# A nanobody against phosphoribosylanthranilate isomerase

Target, phosphoribosylanthranilate isomerase from Sordariomycetidae: MAAPIPVASLGRDAKVSEAVRERLLPDYDVVHTCLDLAAAEVELPALFGGNLQTANAAGLGSNATKPADQRAVPQLVLFGGDIPDDEVSRITAAIRVQAPAVRSVKVSKLDVLKAGGLGPNPDVIAKVYRKKIAKDE

Starting nanobody, numbered sequentially along its chain: QVQLVESGGGMVQPGGSLRLSCAASGFISSIEGLSWVRRAPGKGPEWVSTISWSDGSTNYADSVKGRFTISRDNAKNTLYLQMNSLKPEDTALYYCAAILYDPSWIHWGQGTQVTVSS

Predicted complex (target, then binder):
């Protein structure tokens, strides 16, 4: 069994974010989740650049319960449907200063609707994330 | 609050046409896009088409491309779905859905029934 691929995320709802994290296991481990843009602008570039000491203001993701030497640097950044496309681009660019090869994936509200979801259904959201991540490989 | 009212459903023979309307009212500035979604008897929701509120770009499910046309009248805040070359498998309850910027997600109308049969 391969180890989970570490990922980070930016969303706006803690409960939805945690439910999605549960559904992405065991293939993907959301190690760090931000819930606001200001935190994401600081925390995500630092983390992707290898700073395992970076703050985790939301306290979400598997890194939050680990000492720094057991934390993981994420390989992907995931964006929720509540994050405007211009902010997705801006934060991805900031991360790429530290990690030029990082991939970003967004699951939009339209993506969820196309997949048969009627709202922020974490089963549907996780399925779309998995599909989009695989497609880019 | 956004309110959506669908109309224009009915019975039609295979090969026929219908035009659905969806009148949007209330807090319309919150709309990112408008969609048609259908639910056939005993099946889950199937997305049909979306039009972007900002630039008017359109998207269609493969099952309806070339037969259905989504459009809007910004002056009347009304969404349309022109359905041509209708097939029995198009029989469904058709919903208008607003994709919202903030704070909520998707707002739904009550639906209008389309029945395609001989």
């Amino acid at each position: 069994m391969a180890a989970p691929i570490p990922v980070a995320s930016l969303g706006r709802d803690a409960k939805v974010s945690e439910a999605v994290r549960e559904r992405l296991l065991p293939d993907y481990d959301v190690v760090h989740t931000c819930l606001d843009l200001a935190a994401a602008e600081v925390e995500l570039p630092a983390l992707f650049g290898g700073n395992l000491q970076t703050a985790n203001a939301a306290g979400l993701g598997s890194n939050a319960t680990k000492p720094a030497d057991q934390r993981a640097v994420p390989q992907l950044v995931l964006f929720g449907g509540d994050i405007p496309d211009d902010e997705v681009s801006r934060i991805t660019a900031a991360i790429r200063v530290q990690a030029p090869a990082v991939r970003s994936v967004k699951v939009s509200k339209l993506d969820v609707l196309k997949a048969g979801g009627l709202g922020p259904n974490p089963d549907v959201i996780a399925k779309v994330y998995r599909k989009k991540i695989a497609k880019d490989e | 609050q956004v309110q959506l009212v669908e109309s224009g459903g009915g019975m039609v023979q295979p090969g026929g046409s219908l035009r659905l309307s969806c009148a949007a009212s209330g807090f319309i500035s919150s709309i990112e896009g408008l969609s048609w979604v259908r639910r056939a008897p005993g099946k889950g929701p199937e997305w049909v088409s979306t039009i972007s509120w900002s630039d008017g770009s359109t998207n269609y499910a493969d099952s309806v491309k070339g037969r259905f046309t989504i459009s809007r009248d910004n002056a009347k805040n009304t969404l349309y779905l022109q359905m041509n070359s209708l097939k029995p498998e198009d029989t469904a309850l058709y919903y208008c859905a607003a994709i919202l910027y903030d704070p909520s997600w998707i707002h739904w109308g009550q639906g209008t029934q389309v029945t395609v049969s001989s």

The structures and binding effects described here, however plausible, are computed rather than measured.

## Across the three CDRs

Is it true that Ser35Ala, in the binder's CDR1, weakens binding relative to the starting design?

Result: Yes, predicted binding is weaker. Ser35 only grazes target Leu113, yet with alanine the complex cannot be modelled reliably, so contacts offer no explanation. The starting sequence remains the working design.

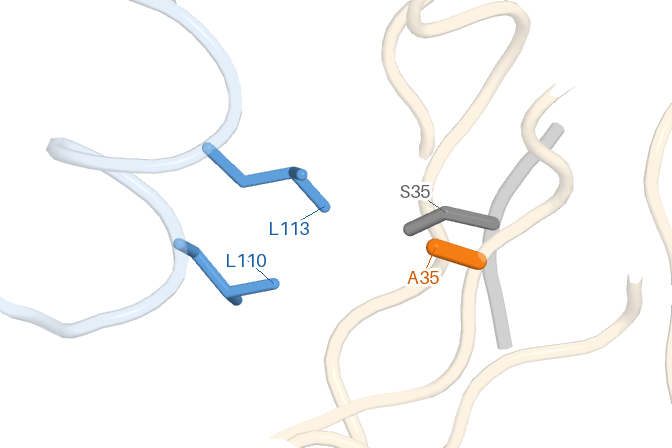
Ser35Ala beside target Leu110 and Leu113, with the old side chain gray, the new one orange and target residues blue. Here and below, any dashes link polar atoms that lie close in one sampled model; the discussion ignores those that don't recur across predictions.

What does Asp102Gly, in CDR3, do to affinity?

Result: It raises predicted affinity and joins the working design. Asp102 has no steady partner, whereas the glycine backbone hydrogen-bonds to target Lys109. Either that bond or the removal of aspartate could be responsible.

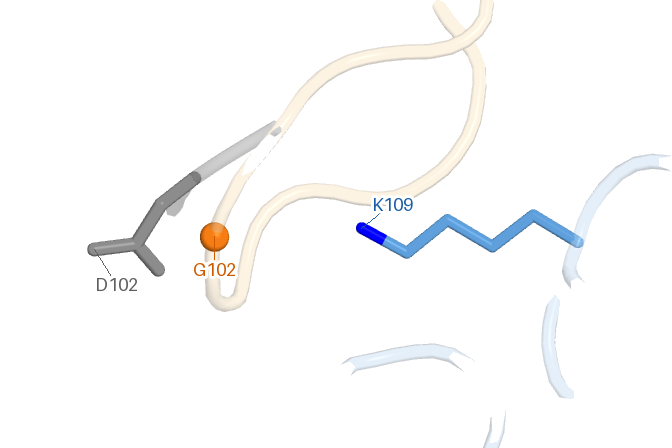
Asp102Gly beside target Lys109.

Do Thr50Tyr in CDR2 and Ile106Phe in CDR3 together make a weaker binder?

Result: No, a far stronger one is predicted, and both substitutions are carried forward. Position 50 rests against target Leu110 either way. Ile106 meets only target Leu113, while phenylalanine also reaches Lys109, Leu118 and Gly119. The ring's wider coverage of helix and loop may help, though this candidate cannot separate the two substitutions.

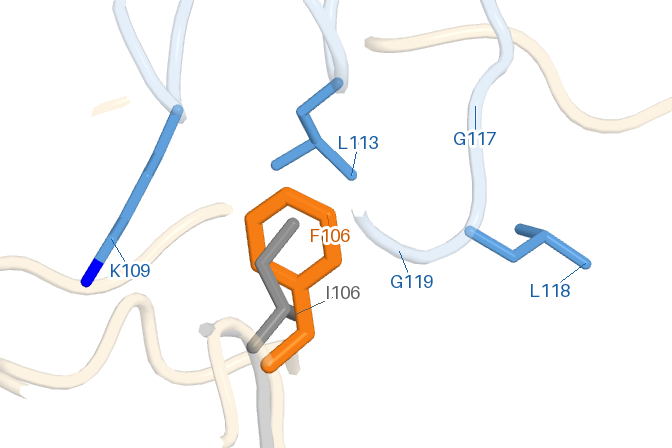
Ile106Phe among target Lys109, Leu113, Leu118 and Gly119.

What consequence do Leu100Asp and Trp105Val, both in CDR3, have for binding?

Result: Predicted binding becomes far weaker, so neither is kept. Position 100 retains its backbone hydrogen bond to target Lys109. Trp105 lies against target Lys109, Val112, Gly119 and Pro120, but valine merely brushes Lys109. Binder Pro45 also loses target Gly116. Lost packing is a likely cause, although the new charge may contribute.

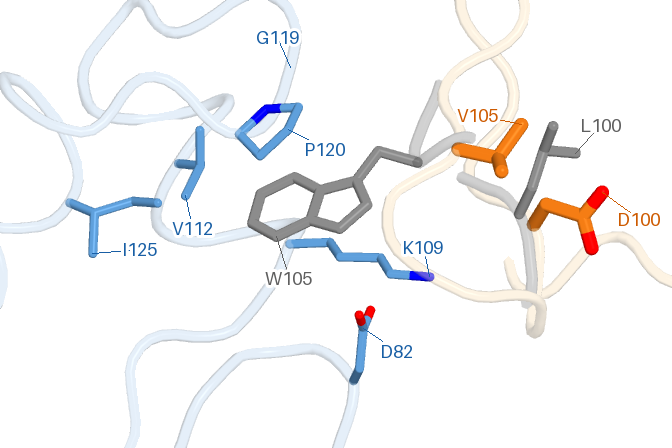
Trp105Val and Leu100Asp near target Lys109, Val112, Gly119 and Pro120.

Would a colleague be justified in expecting poorer binding from Ser35Phe, in CDR1?

Result: Yes, modelled binding is poorer, and serine stays. Phenylalanine presses against target Leu113, but binder Val37 and Ile99 lose that residue, and binder Pro45 loses target Gly116. Since alanine also does worse, this position may need serine's small, polar side chain.

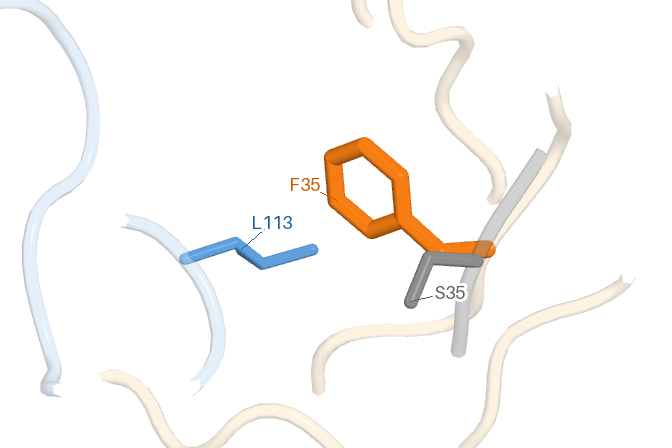
Ser35Phe beside target Leu113.

## The CDR3 loop

How does Tyr101Leu affect affinity?

Result: Predicted affinity is about the same, and the working design keeps tyrosine. Both side chains only skim target Lys109, suggesting that the ring adds little.

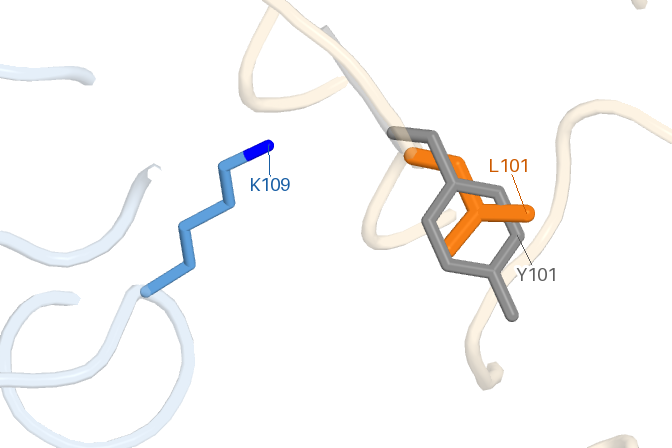
Tyr101Leu beside target Lys109.

Does Trp105Ile weaken the binder?

Result: Yes, predicted binding falls sharply, so tryptophan stays. Isoleucine holds none of its contacts with target Lys109, Val112, Gly119 and Pro120. New hydrogen bonds from binder Ser104 to target Asp82, and contact between binder Phe106 and target Val112, do not compensate. Hydrophobicity without tryptophan's reach appears insufficient.

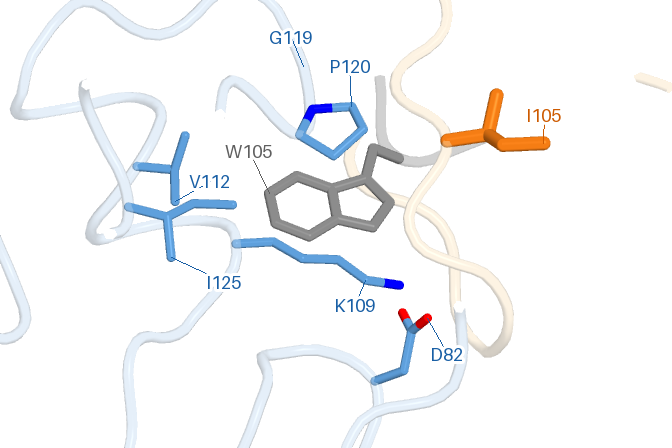
Trp105Ile near target Asp82, Lys109, Val112, Gly119 and Pro120.

What follows for binding from Gly102Trp?

Result: Computed binding is essentially unchanged, and glycine stays. Tryptophan trades the backbone hydrogen bond to target Lys109 for packing against target Arg12 and Asp82. These interactions may be of similar worth, or the earlier gain may have come from removing a negative charge near Asp82.

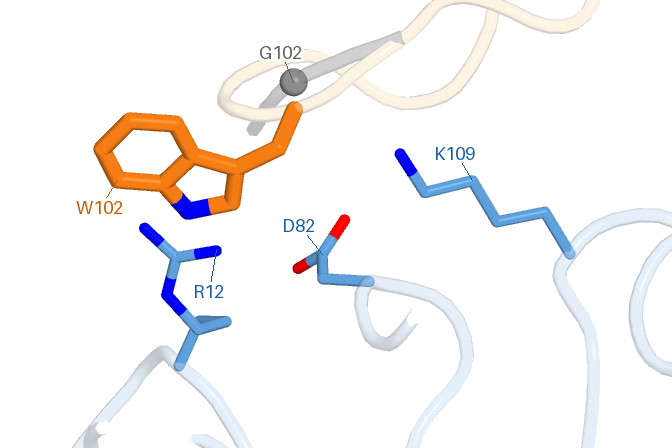
Gly102Trp near target Arg12, Asp82 and Lys109.

Is it true that a candidate with Ile99Phe and Phe106Ile binds more poorly than the working design?

Result: Yes, far more poorly in the prediction, and it is set aside. Position 99 still touches target Lys109, Leu110 and Leu113, but position 106 retreats to Leu113 alone. Binder Pro45 loses target Gly116, while binder Trp105 gains packing and a hydrogen bond with target Leu118. Losing the ring at 106 is a plausible cause, but Phe99 may share the blame.

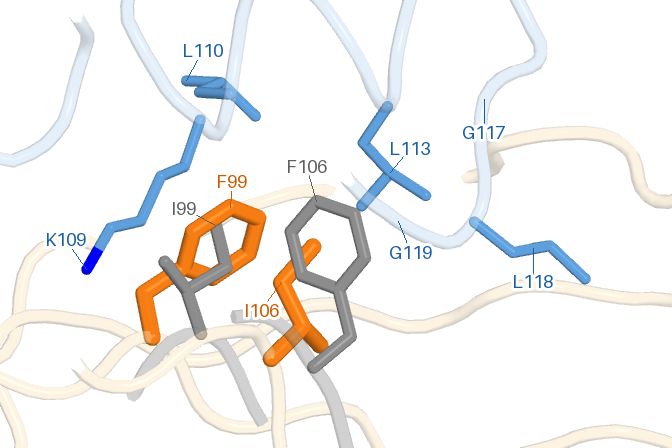
Phe106Ile and Ile99Phe among target Lys109, Leu110, Leu113 and Leu118.

What do Gly102Asn and Trp105Phe do to affinity?

Result: They reduce predicted affinity and are dropped. Asn102 touches target Asp82 and hydrogen-bonds to its backbone, replacing the bond to target Lys109. Phe105 keeps tryptophan's partners, and binder Phe106 adds target Val112. A smaller ring may cover the same surface less fully, though neither substitution is isolated.

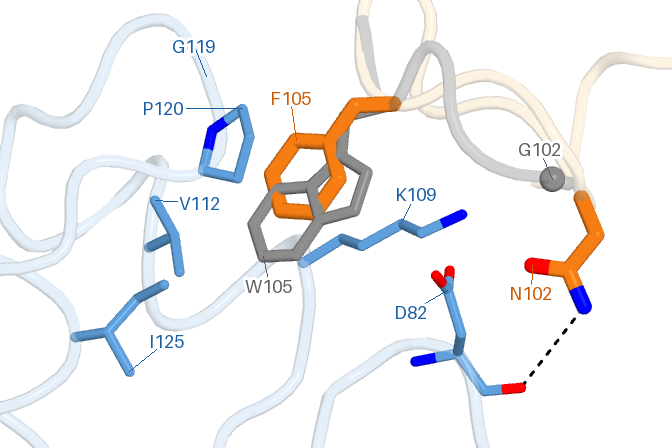
Trp105Phe and Gly102Asn near target Asp82, Lys109, Val112 and Pro120.

## CDR2 and CDR3

Do Asn59Glu in CDR2 and Phe106Trp in CDR3 make a weaker binder?

Result: Yes, weaker binding is predicted, and neither is adopted. Asn59 scarcely reaches target Lys114, whereas glutamate forms a salt bridge with it. Trp106 adds target Val112 and Gly117 to phenylalanine's partners, while binder Pro45 loses target Gly116. The contacts do not readily explain the decline; perhaps the larger ring crowds the target loop.

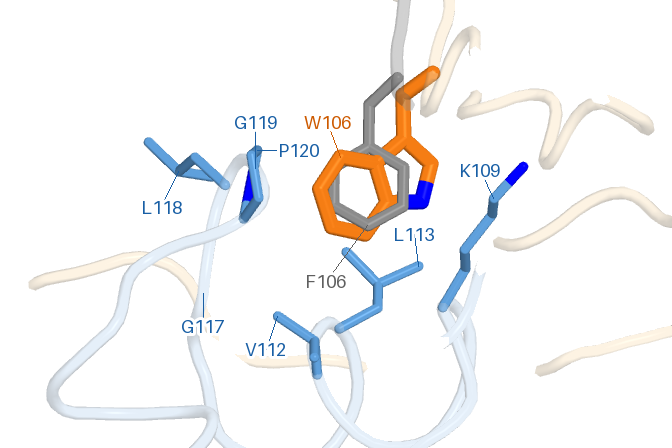
Phe106Trp among target Val112, Leu113, Gly117 and Leu118.

What consequence do Tyr50Met and Trp105Lys have?

Result: Predicted binding becomes far weaker, and the working design stands. No reliable bound arrangement emerges, so the new contacts are unknown. Flexible, charged lysine is probably a poor replacement for the ring against target Val112 and Pro120, but replacing tyrosine beside target Leu110 may matter too.

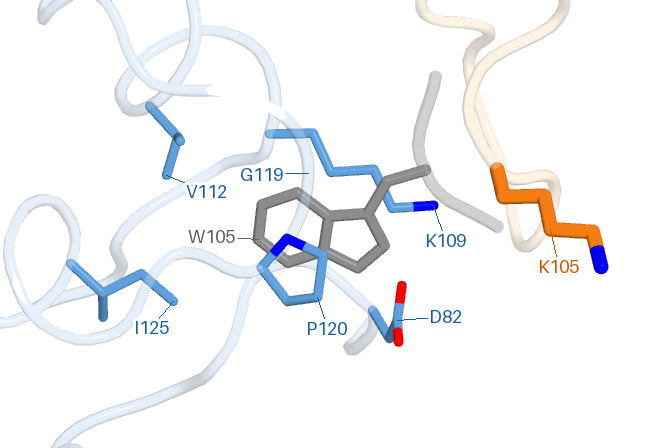
Trp105Lys near target Lys109, Val112, Gly119 and Pro120.

Should we expect poorer binding from Ile99Trp with Trp105Tyr?

Result: Yes, computed binding is far poorer, and both are discarded. Each position keeps its partners, and Tyr105 also touches target Gly81 and hydrogen-bonds to its backbone. Binder Glu32 gains a salt bridge to target Lys109, but binder Gly102 loses its bond to that lysine, and binder Tyr50 leaves target Leu110. Extra bulk at 99 may shift the interface, though its effect cannot be separated from that of Tyr105.

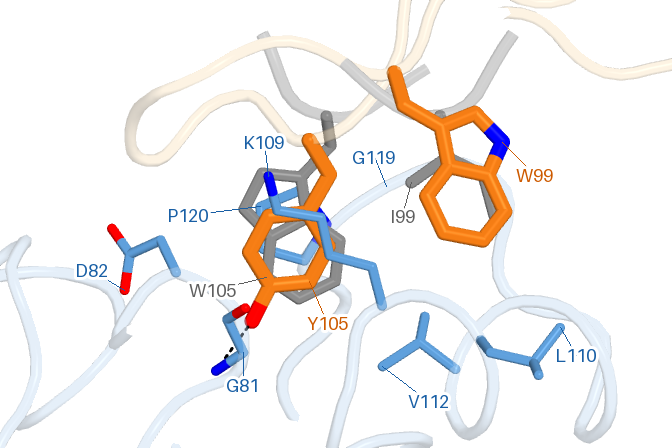
Trp105Tyr and Ile99Trp near target Gly81, Lys109, Leu110 and Pro120.

What does Tyr101Asp do to affinity?

Result: It leaves predicted affinity about where it is, and tyrosine stays. Despite its complementary charge, aspartate makes only the same glancing contact with target Lys109. As with leucine, side-chain identity seems to matter little here.

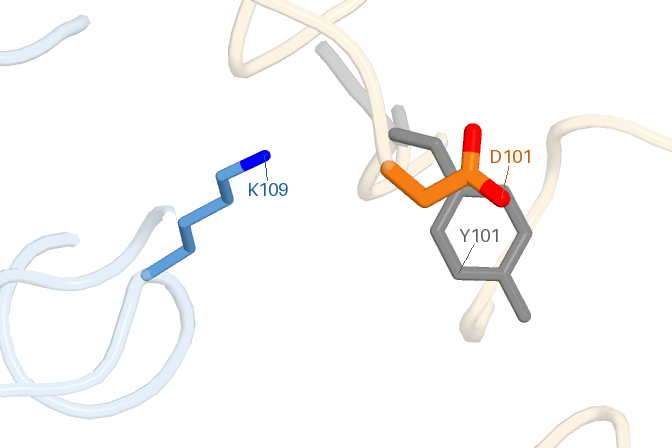
Tyr101Asp beside target Lys109.

Does the reversion Tyr50Thr weaken the binder?

Result: No, predicted binding is comparable, and the working design keeps tyrosine. Either residue sits against target Leu110. This separates the earlier pair of Thr50Tyr and Ile106Phe, and points to Phe106 as the main source of that large gain.

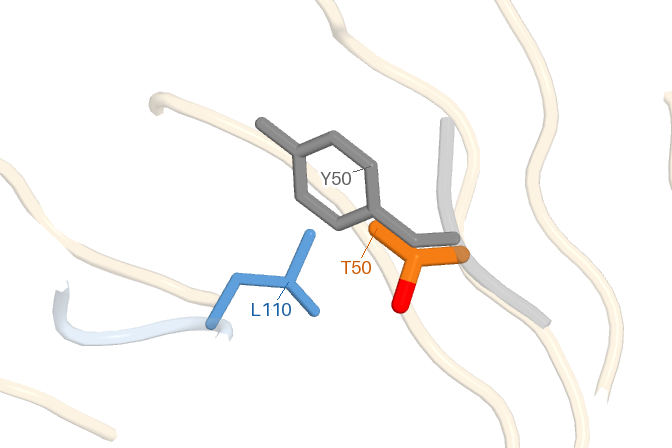
Tyr50Thr beside target Leu110.

What happens to binding with Tyr50Lys and Phe106Val?

Result: It is predicted to become far weaker, so neither is kept. The candidate cannot be placed on the target with confidence. Valine is probably too short to span target Leu113 and the adjoining loop as phenylalanine does, and a charge beside target Leu110 may add to the cost.

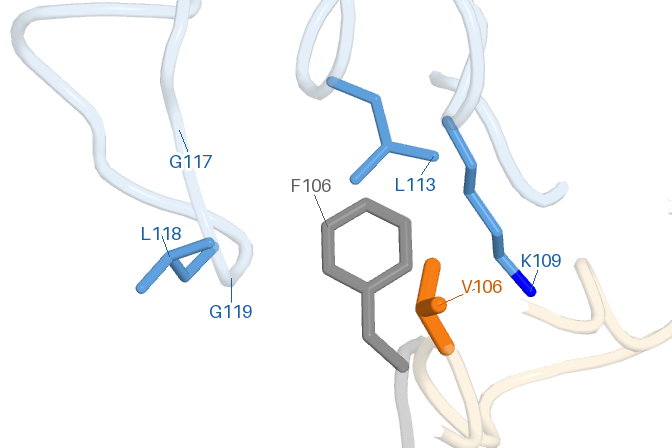
Phe106Val near target Lys109, Leu113, Leu118 and Gly119.

Is it true that the Trp105Glu candidate binds more poorly than the working design?

Result: Yes, predicted binding is weaker, and tryptophan stays. Of its target partners, glutamate retains only Pro120. Binder Pro103 gains a backbone hydrogen bond to target Lys109, while binder Ser104 and Phe106 pick up target Pro120 and Val112, respectively. These adjustments may explain why the loss is smaller than with isoleucine.

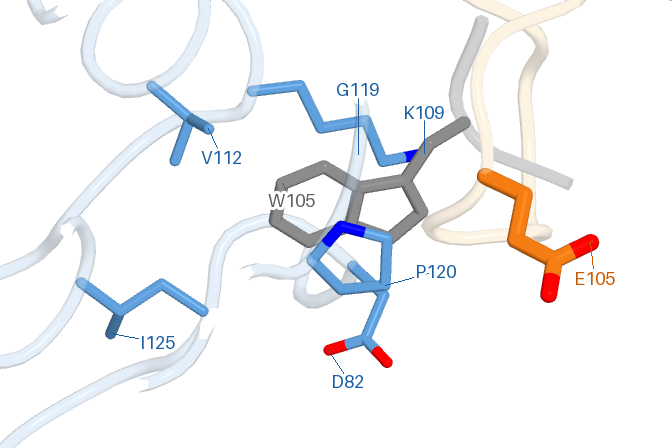
Trp105Glu near target Lys109, Val112 and Pro120.

How do Leu100Trp and Trp105Ser affect affinity?

Result: They greatly reduce predicted affinity and are not adopted. Position 100 keeps its backbone bond to target Lys109, but Ser105 hardly reaches that lysine and gives up tryptophan's other partners. Binder Pro45 also loses target Gly116. A ring at 100 apparently cannot replace the one removed from 105.

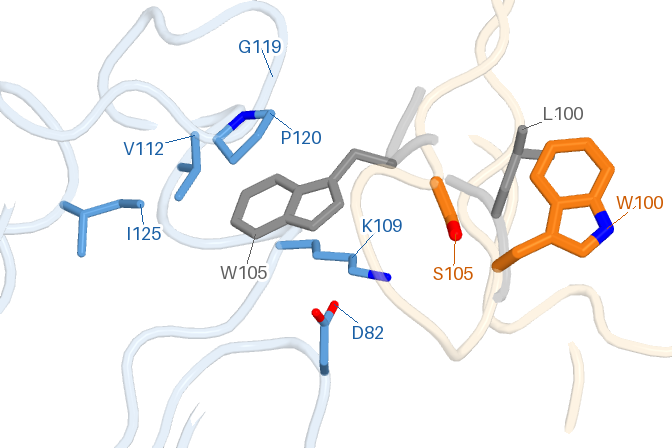
Trp105Ser and Leu100Trp near target Lys109, Val112, Gly119 and Pro120.

## The whole interface

The best design carries Thr50Tyr, Asp102Gly and Ile106Phe. It is predicted to bind far better than the start, with moderate confidence in the modelled interface.

Its sequence: QVQLVESGGGMVQPGGSLRLSCAASGFISSIEGLSWVRRAPGKGPEWVSYISWSDGSTNYADSVKGRFTISRDNAKNTLYLQMNSLKPEDTALYYCAAILYGPSWFHWGQGTQVTVSS

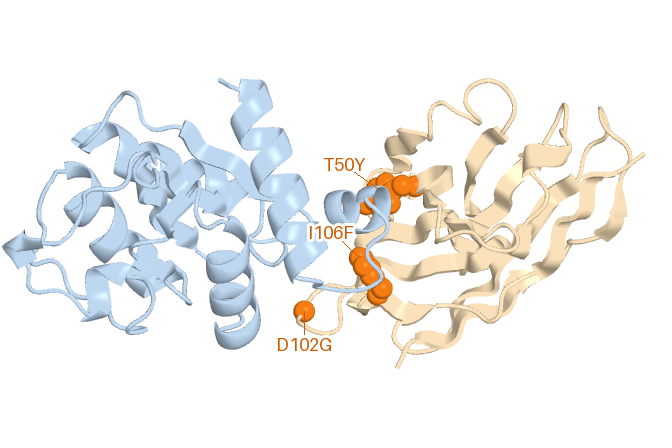
The final complex, with the target pale blue, the binder pale orange and side chains that differ from the start as orange spheres.

The predictions favor aromatic coverage of the target helix around Lys109 to Leu113 and the following loop through Pro120. Binder Trp105 and Phe106 carry this contact, and every candidate replacing either fares worse, even with another aromatic residue. Binder Ile99 and framework residues Val37, Pro45, Trp47 and Trp108 supply the surrounding nonpolar packing, while the backbones of binder Leu100 and Gly102 hold target Lys109.

Elsewhere on the binder, the predictions favor serine at 35, and glycine or tryptophan over aspartate at 102. They accept threonine or tyrosine at 50, and tyrosine, leucine or aspartate at 101. They argue against small or charged residues at 105, short aliphatic ones at 106 and, less certainly, bulky rings at 99, which appear only in paired substitutions. Added hydrogen bonds and salt bridges do not rescue any candidate that gives up Trp105 or Phe106.